The target is a DUF6916 domain-containing protein from Stappia: MNDWPALEILTMEDFETRRHRKLHLAAGGETMPLEITEITKMGQSQRNGGAFSVVFRGPSEPVVDQGVHCLEFEGMKPLEIFLVPVGEDDGGRLYEAVFG

The starting binder is a nanobody (VHH): QVQLQESGGGLVQAGGSLRLSCAASGTISNEIFVGWYRQAPGKERELVAGIASSGRTYYADSVKGRFTISRDNAKNTVYLQMNSLKPEDTAVYYCAVFLYSPGSGATVLAYWGQGTQVTVSS

Predicted starting complex, target first:
Amino acid sequence: MNDWPALEILTMEDFETRRHRKLHLAAGGETMPLEITEITKMGQSQRNGGAFSVVFRGPSEPVVDQGVHCLEFEGMKPLEIFLVPVGEDDGGRLYEAVFG
Amino acid sequence: QVQLQESGGGLVQAGGSLRLSCAASGTISNEIFVGWYRQAPGKERELVAGIASSGRTYYADSVKGRFTISRDNAKNTVYLQMNSLKPEDTAVYYCAVFLYSPGSGATVLAYWGQGTQVTVSS
């Protein structure tokens, strides 16, 4: 299992290079499939490469509350990140992680 | 430090409208998310609406189509427009800001306001 860089040094490329991997959210004893739908540069910050966000799509139900959640990318150790629900599209519920 | 001040609560008849404001002191940097939460007597606090630093919004199903969250960055203020109010919307409404702390861990910090009462009479 490969480790993630520390949260403060993650970049868009860390997510872009793993966009194709199977991904699940581990929440409340359930696993929910997720997919990355957007990776967006957000401008200046002290983070190398700048601030960015990642949008994930999951099932329409259940809706996960905002908070720190455990993401499991295939072949990677779990990643704990703060997710917020940010809407819904034709494919399901949308969640965003912001790295400022 | 971030301090939040809610305003705009009060008593309103069913079908009416209220606009809540959440004004933040100082400049908020490294912001992740601002949310409006509510807690009715005997119930757990729930997220009602939120806006991420990206500008994306969230609404609980119970308020979708009736409530609108917006922000004015020049005033460091987030608003909750509440239309078509129902007695079940009666609660204390809280504003919360989540941000990354400065430092080595990217720790998430939460700041909460004191709350503003909304009472919807039939």

The site consists mostly of target strands, where the hydrophobic Phe82, Val84, Pro85 and Val86 lie alongside the polar Gln66 and the acidic Glu38 and Glu96. At the start, binder Ile32, Phe33, Phe98 and Val108 gather around target Phe82, the framework meets Gln66, and CDR2 faces the glutamates.

All structures and binding effects described here come from computation rather than experiment. Numbering is sequential along each chain and follows no antibody scheme. Every edit is in the binder, and each mutant is built from and compared with the template, the best design so far.

The first mutant changes Thr57 to Ile in CDR2, where the threonine only grazes target Val86. Predicted binding is essentially unchanged, and the starting design remains the template. Isoleucine makes the same marginal contact, so its extra hydrophobic surface probably goes unused.

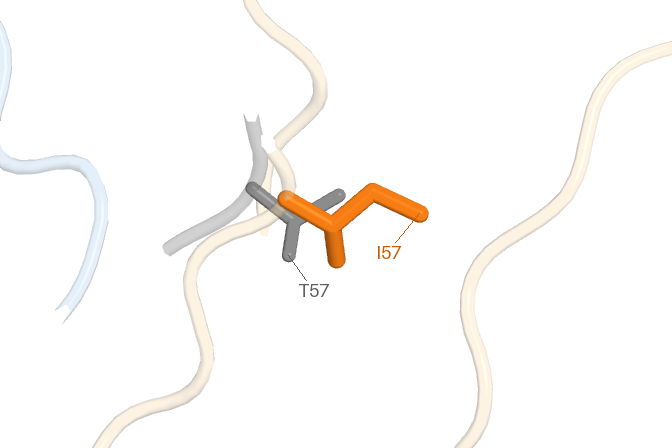
Thr57 to Ile, with the old side chain gray and the new one orange; target residues, blue in close-ups, are too distant to appear here. These views use one predicted model apiece and draw its polar contacts as dashes; the text follows the consensus of the predictions, so the two can differ.

Ser101 to Asp alters a CDR3 residue with no steady target contact. Predicted binding is stronger, and this mutant becomes the template. The aspartate also stays off the target, so direct contacts do not explain the gain. Elsewhere, binder Leu47 meets target Pro85 and binder Phe98 meets target Gln66, which may reflect a small adjustment of the interface.

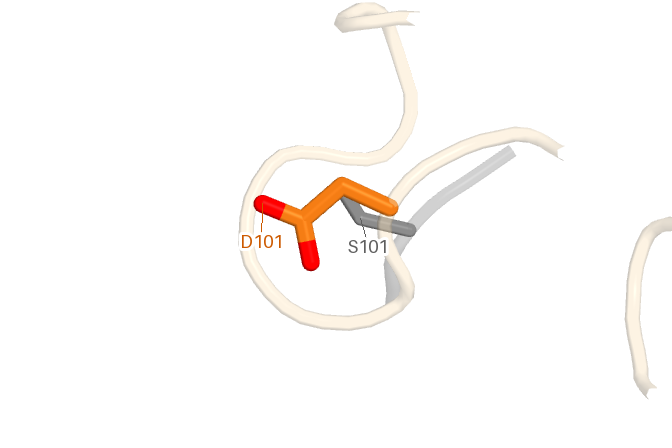
Ser101 to Asp, with no target residue near enough to draw.

Ala106 to Ser adds a hydroxyl to a CDR3 side chain resting against target Leu7. The edit is predicted to be damaging and is dropped. Serine still lies against Leu7, and the contacts offer no clear reason for the loss.

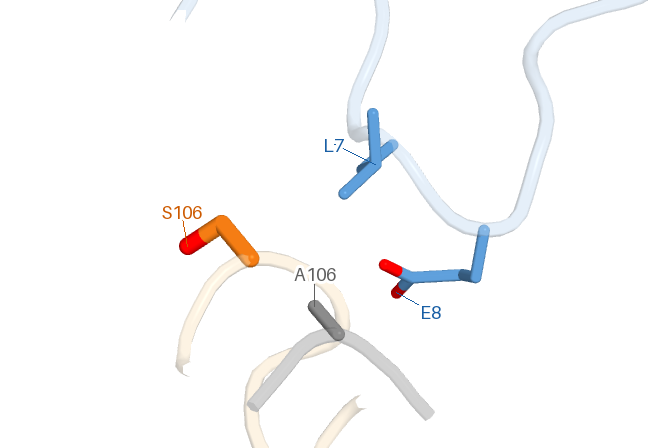
Ala106 to Ser, with target Leu7 and Glu8.

In CDR2, Ala52 to Leu enlarges a residue that only just reaches target Val84, Val86 and Glu96. Predicted binding is much stronger, and the edit joins the template. Leucine sits against target Val84, Glu96 and Val98, probably filling a largely hydrophobic space that alanine leaves open. The gain comes despite the loss of framework salt bridges to target Glu88 and Arg93.

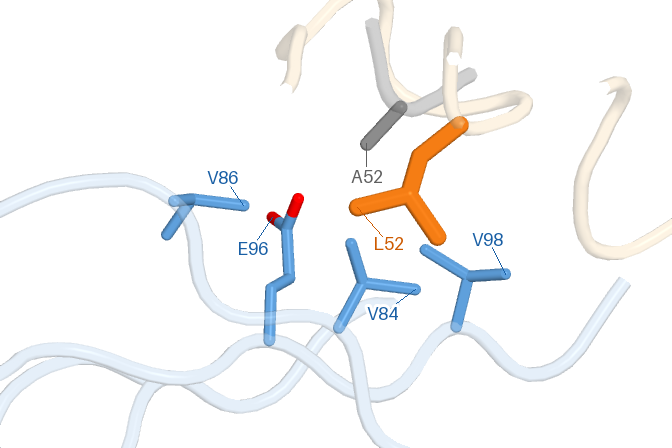
Ala52 to Leu, with target Val84, Val86, Glu96 and Val98.

The next mutant pairs Phe98 to Trp with Thr107 to Ile in CDR3. The phenylalanine contacts target Phe82, while the threonine has no steady partner. Predicted binding is weaker, so the template stands. Trp98 retains Phe82, and Ile107 reaches target Leu7, Val68, Ile81 and Phe82. However, hydrogen bonds vanish between binder Tyr37 and target Gln66, and between binder Tyr100 and the target Phe82 backbone. The added bulk may displace these neighbours, though neither edit can be singled out.

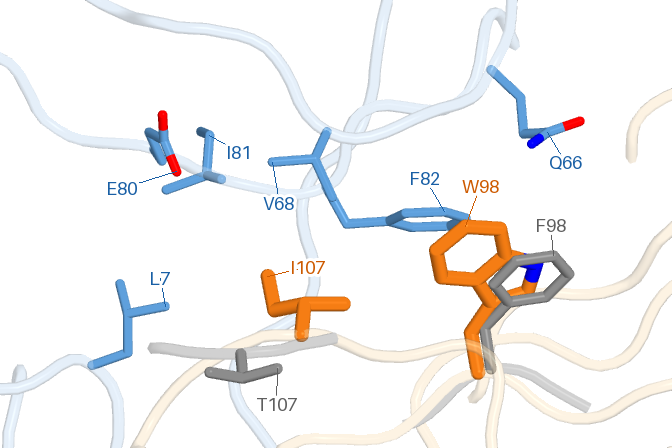
Phe98 to Trp and Thr107 to Ile, with target Leu7, Gln66, Val68, Glu80, Ile81 and Phe82.

Val34 to Thr, at a CDR1 position without steady target contact, is combined with Ala106 to Ser, where the alanine now only brushes target Leu7. The pair is predicted to be tolerated but is not kept. Thr34 stays off the target, and Ser106 touches Leu7 more fully. The earlier penalty for this serine therefore seems to depend on context.

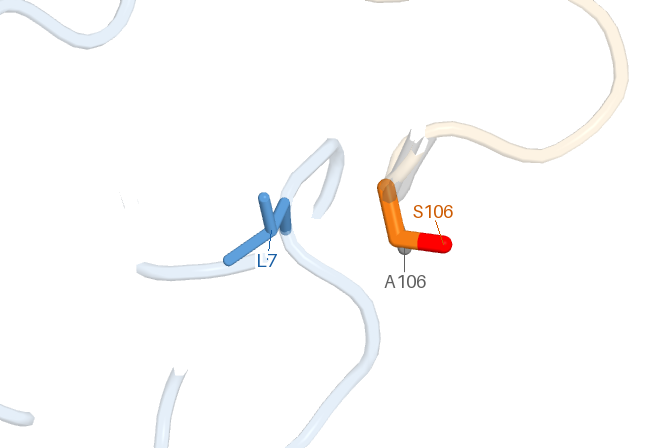
Ala106 to Ser, with target Leu7.

Another mutant changes Asn30 to Asp in CDR1 and Tyr58 to Ser in CDR2. The asparagine has no lasting contact, and the tyrosine leans on target Pro85. Predicted binding stays level, leaving the template as it is. Asp30 finds no partner, while Ser58 hydrogen-bonds to the Pro85 backbone, possibly compensating for the lost ring.

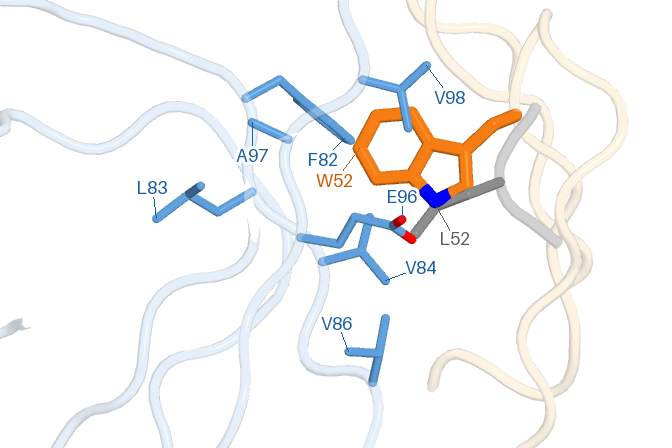
Leu52 to Trp, with target Phe82, Leu83, Val84, Val86, Glu96, Ala97 and Val98.

That mutant is preceded in the series by one combining Leu52 to Trp with Tyr100 to Phe, made from the same template. The leucine contacts target Val84, Glu96 and Val98, and the CDR3 tyrosine touches target Leu7 and hydrogen-bonds to the Phe82 backbone. Predicted binding is much weaker, and both edits are discarded. Trp52 meets target Phe82, Val84, Ala97 and Val98 in a shifted pose, and Phe100 lacks the hydrogen bond. Binder Ser54 loses its hydrogen bond to target Glu96, and binder Arg56 its salt bridge to target Glu38. Tryptophan is plausibly too large here, although its effect is not isolated.

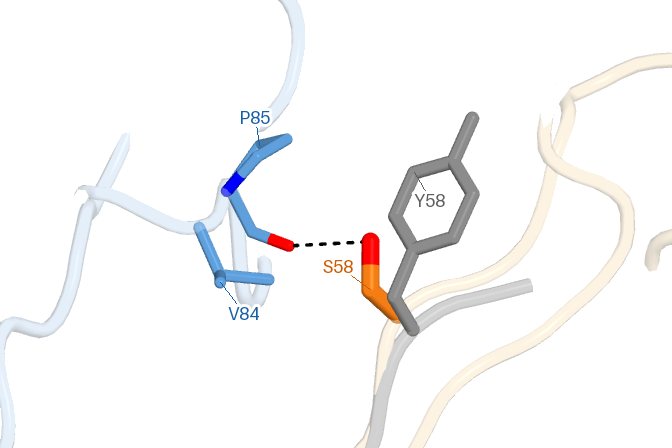
Tyr58 to Ser, with target Val84 and Pro85.

Phe98 to Trp is next paired with Ala110 to Pro in CDR3. The phenylalanine lies against target Phe82, and the alanine has no steady contact. The combination is predicted to be advantageous and becomes the template. Trp98 spans target Gln66 and Phe82, Pro110 stays off the target, and the hydrogen bond from binder Tyr100 moves to the target Val98 backbone. Since tryptophan fares differently alongside Ile107, proline may help shape the loop to accommodate it, but the credit belongs to the pair.

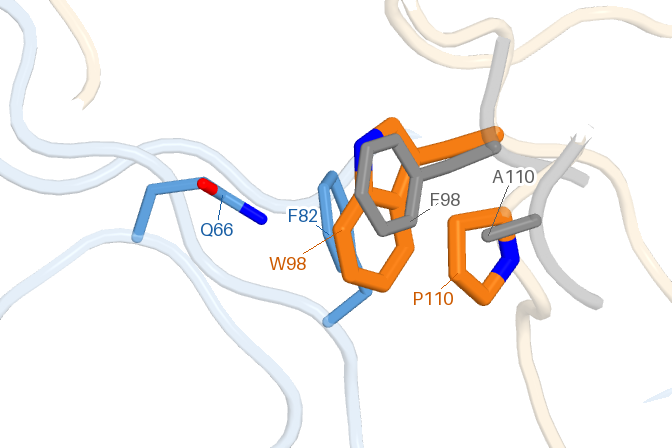
Phe98 to Trp and Ala110 to Pro, with target Gln66 and Phe82.

Glu31 to Ile removes a charge from a CDR1 position that does not engage the target. Predicted binding is about the same, and the edit is not retained. Isoleucine makes no steady contact either, which probably accounts for the indifference.

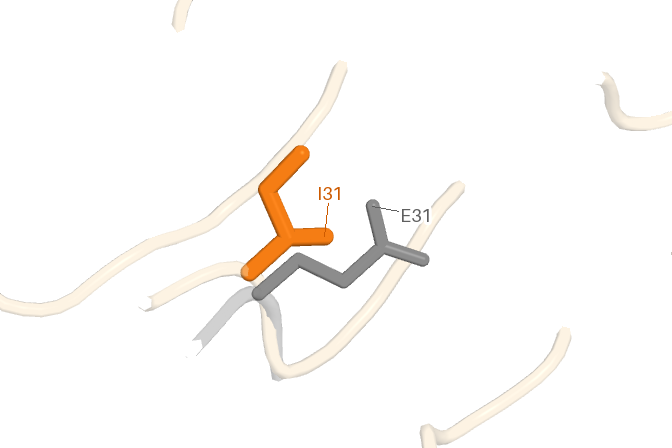
Glu31 to Ile, with no target residue within drawing range.

Phe33 to Met comes with Arg56 to Lys. The CDR1 phenylalanine touches target Gln66, Phe82 and Val84, while the CDR2 arginine lies along target Val86 and forms salt bridges with Glu38 and Glu96. Together the edits weaken predicted binding, and neither is kept. Met33 loses Gln66 and Lys56 loses Glu38. The broad ring and the arginine's forked, charged tip may each span partners that their replacements cannot.

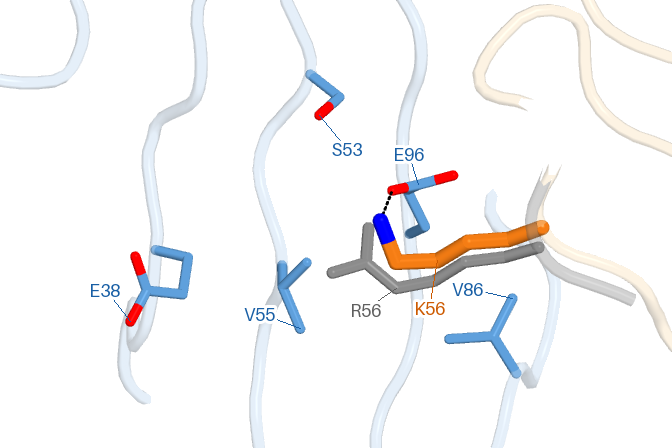
Arg56 to Lys, with target Glu38, Ser53, Val55, Val86 and Glu96.

Ser54 to Gln lengthens a CDR2 residue that touches target Met42 and hydrogen-bonds to Glu96. This edit is predicted to be severely damaging and is rejected. Glutamine keeps both partners and adds target Val98, but binder Arg56 loses its salt bridge to target Glu38. The longer side chain probably crowds this polar cluster.

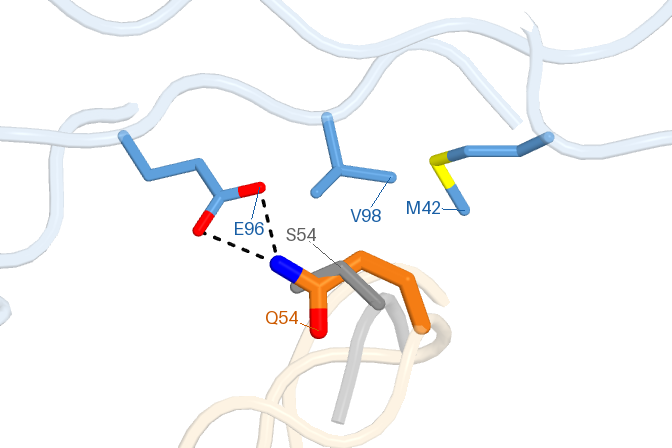
Ser54 to Gln, with target Met42, Glu96 and Val98.

Ala106 to Ser is tried alone on the current template, where the alanine skims target Leu7. Predicted binding hardly moves, and alanine stays. Serine makes only glancing contact with target Leu7 and Glu8, consistent with a peripheral position.

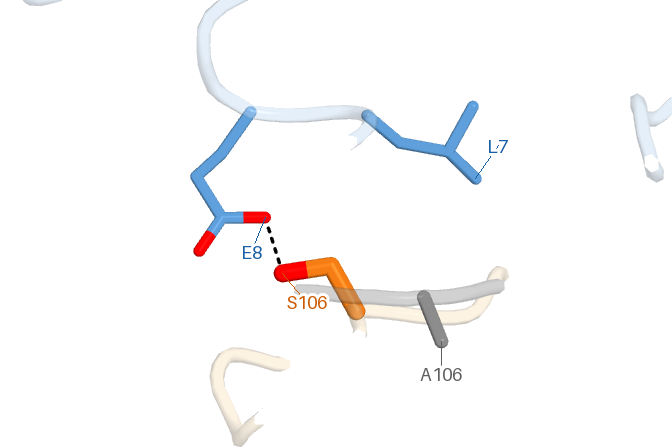
Ala106 to Ser, beside target Leu7 and Glu8.

Leu109 to Ile changes the branching of a CDR3 residue with no stable target contact. It is predicted to be tolerated, without displacing the template. Isoleucine likewise stays clear, so the interface probably senses little difference.

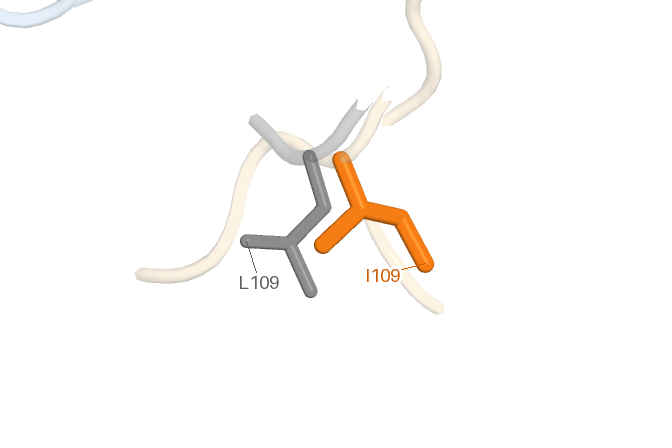
Leu109 to Ile, with no target residue close enough to show.

Tyr100 to Leu replaces a residue that contacts target Leu7 and Phe99 and hydrogen-bonds to the Val98 backbone. Predicted binding is similar, and the template keeps tyrosine. Leucine settles against target Leu7 and Glu8 without that hydrogen bond, suggesting that the bond is dispensable.

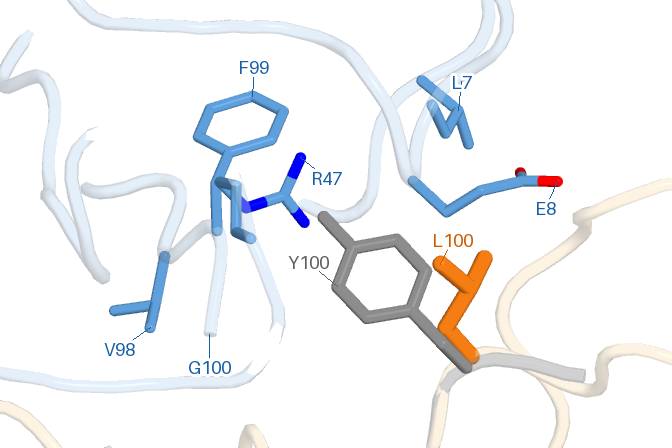
Tyr100 to Leu, with target Leu7, Glu8, Arg47, Val98, Phe99 and Gly100.

Within CDR3, Trp98 to Leu is joined by Gly105 to Gln. The tryptophan covers target Gln66 and Phe82, and the glycine scarcely reaches target Glu8. The mutant has weaker predicted binding and is set aside. Leu98 holds only Phe82, and Gln105 grazes target Leu7 and Glu80. Target Gln66 gains binder Tyr58 but loses its contact with binder Phe33 and its hydrogen bond to binder Tyr37. Removing the large ring may unsettle this patch, though replacing a flexible glycine could also contribute.

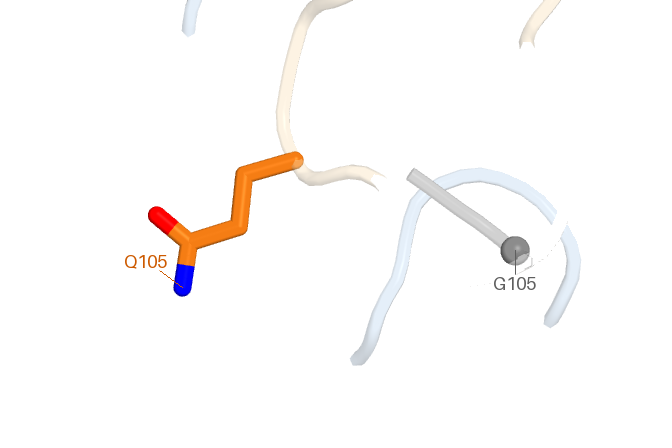
Gly105 to Gln, with the old binder laid onto the new pose and no target residue near enough to draw.

Tyr100 to His puts a smaller ring in place of the tyrosine that meets target Leu7, Phe99 and the Val98 backbone. No appreciable change in binding is predicted, and the template is retained. Like leucine, histidine rests against target Leu7 and Glu8, apparently an adequate alternative.

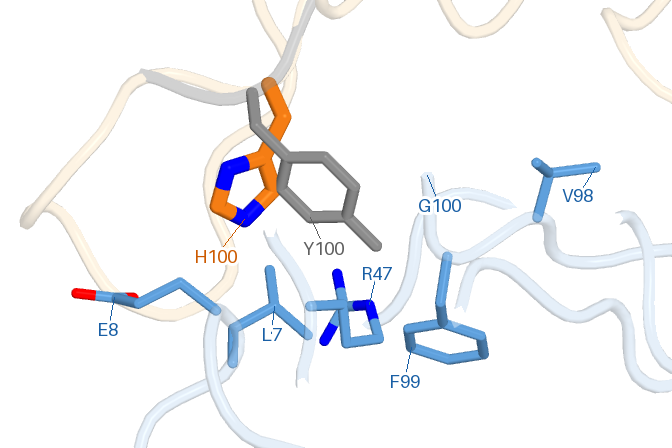
Tyr100 to His, with target Leu7, Glu8, Arg47, Val98, Phe99 and Gly100.

Phe33 to Leu is combined with Tyr100 to Arg. The phenylalanine contacts target Gln66, Phe82 and Val84, and the tyrosine meets target Leu7, Phe99 and the Val98 backbone. Predicted binding is far weaker, and the edits are dropped. Leu33 loses target Gln66, as does binder Trp98. Arg100 keeps the backbone hydrogen bond but brings its positive charge close to target Arg47. Repulsion and poorer packing are both plausible causes, and this mutant cannot separate them.

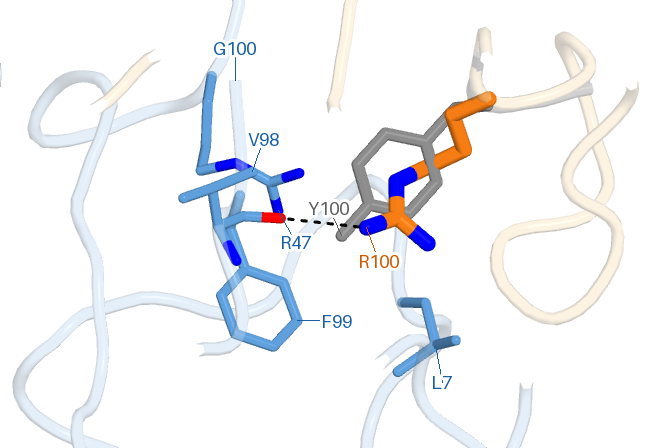
Tyr100 to Arg, with target Leu7, Arg47, Val98, Phe99 and Gly100.

The best design carries Ala52 to Leu, Phe98 to Trp, Ser101 to Asp and Ala110 to Pro, and its predicted binding is much stronger than that of the starting nanobody.

Its sequence is: QVQLQESGGGLVQAGGSLRLSCAASGTISNEIFVGWYRQAPGKERELVAGILSSGRTYYADSVKGRFTISRDNAKNTVYLQMNSLKPEDTAVYYCAVWLYDPGSGATVLPYWGQGTQVTVSS

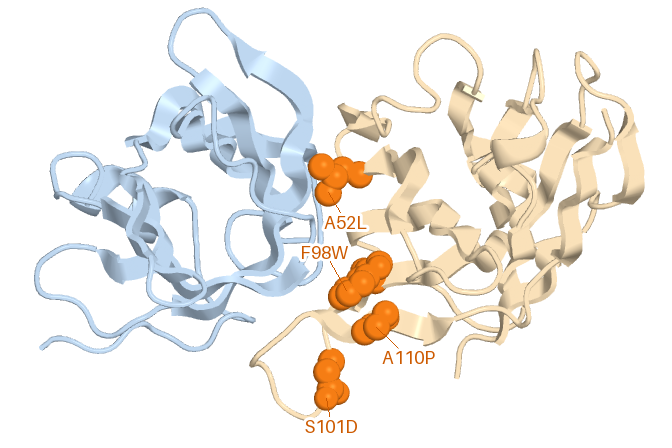
The final complex, with the target pale blue, the binder pale orange and the side chains that differ from the start as orange spheres.

Against this target, the predictions favor a medium-sized hydrophobic side chain at binder position 52, fitted against target Val84 and Val98. They also favor aromatic residues at binder positions 33 and 98 over target Phe82 and Gln66, supported by binder Ile32, Tyr37 and Val108, although the evidence for both rings comes from paired edits. Facing target Glu38 and Glu96, the preferred arrangement is a small hydrogen-bonding Ser54 beside an Arg56 that reaches both acids. Binder Asp101, and Pro110 together with Trp98, are favored even though neither the aspartate nor the proline steadily touches the target.

Binder position 100 accepts tyrosine, leucine or histidine, but a positive charge there is suspect because target Arg47 is nearby. The predictions also argue against glutamine at binder position 54 and probably tryptophan at 52, where added bulk comes with the loss of neighbouring polar contacts.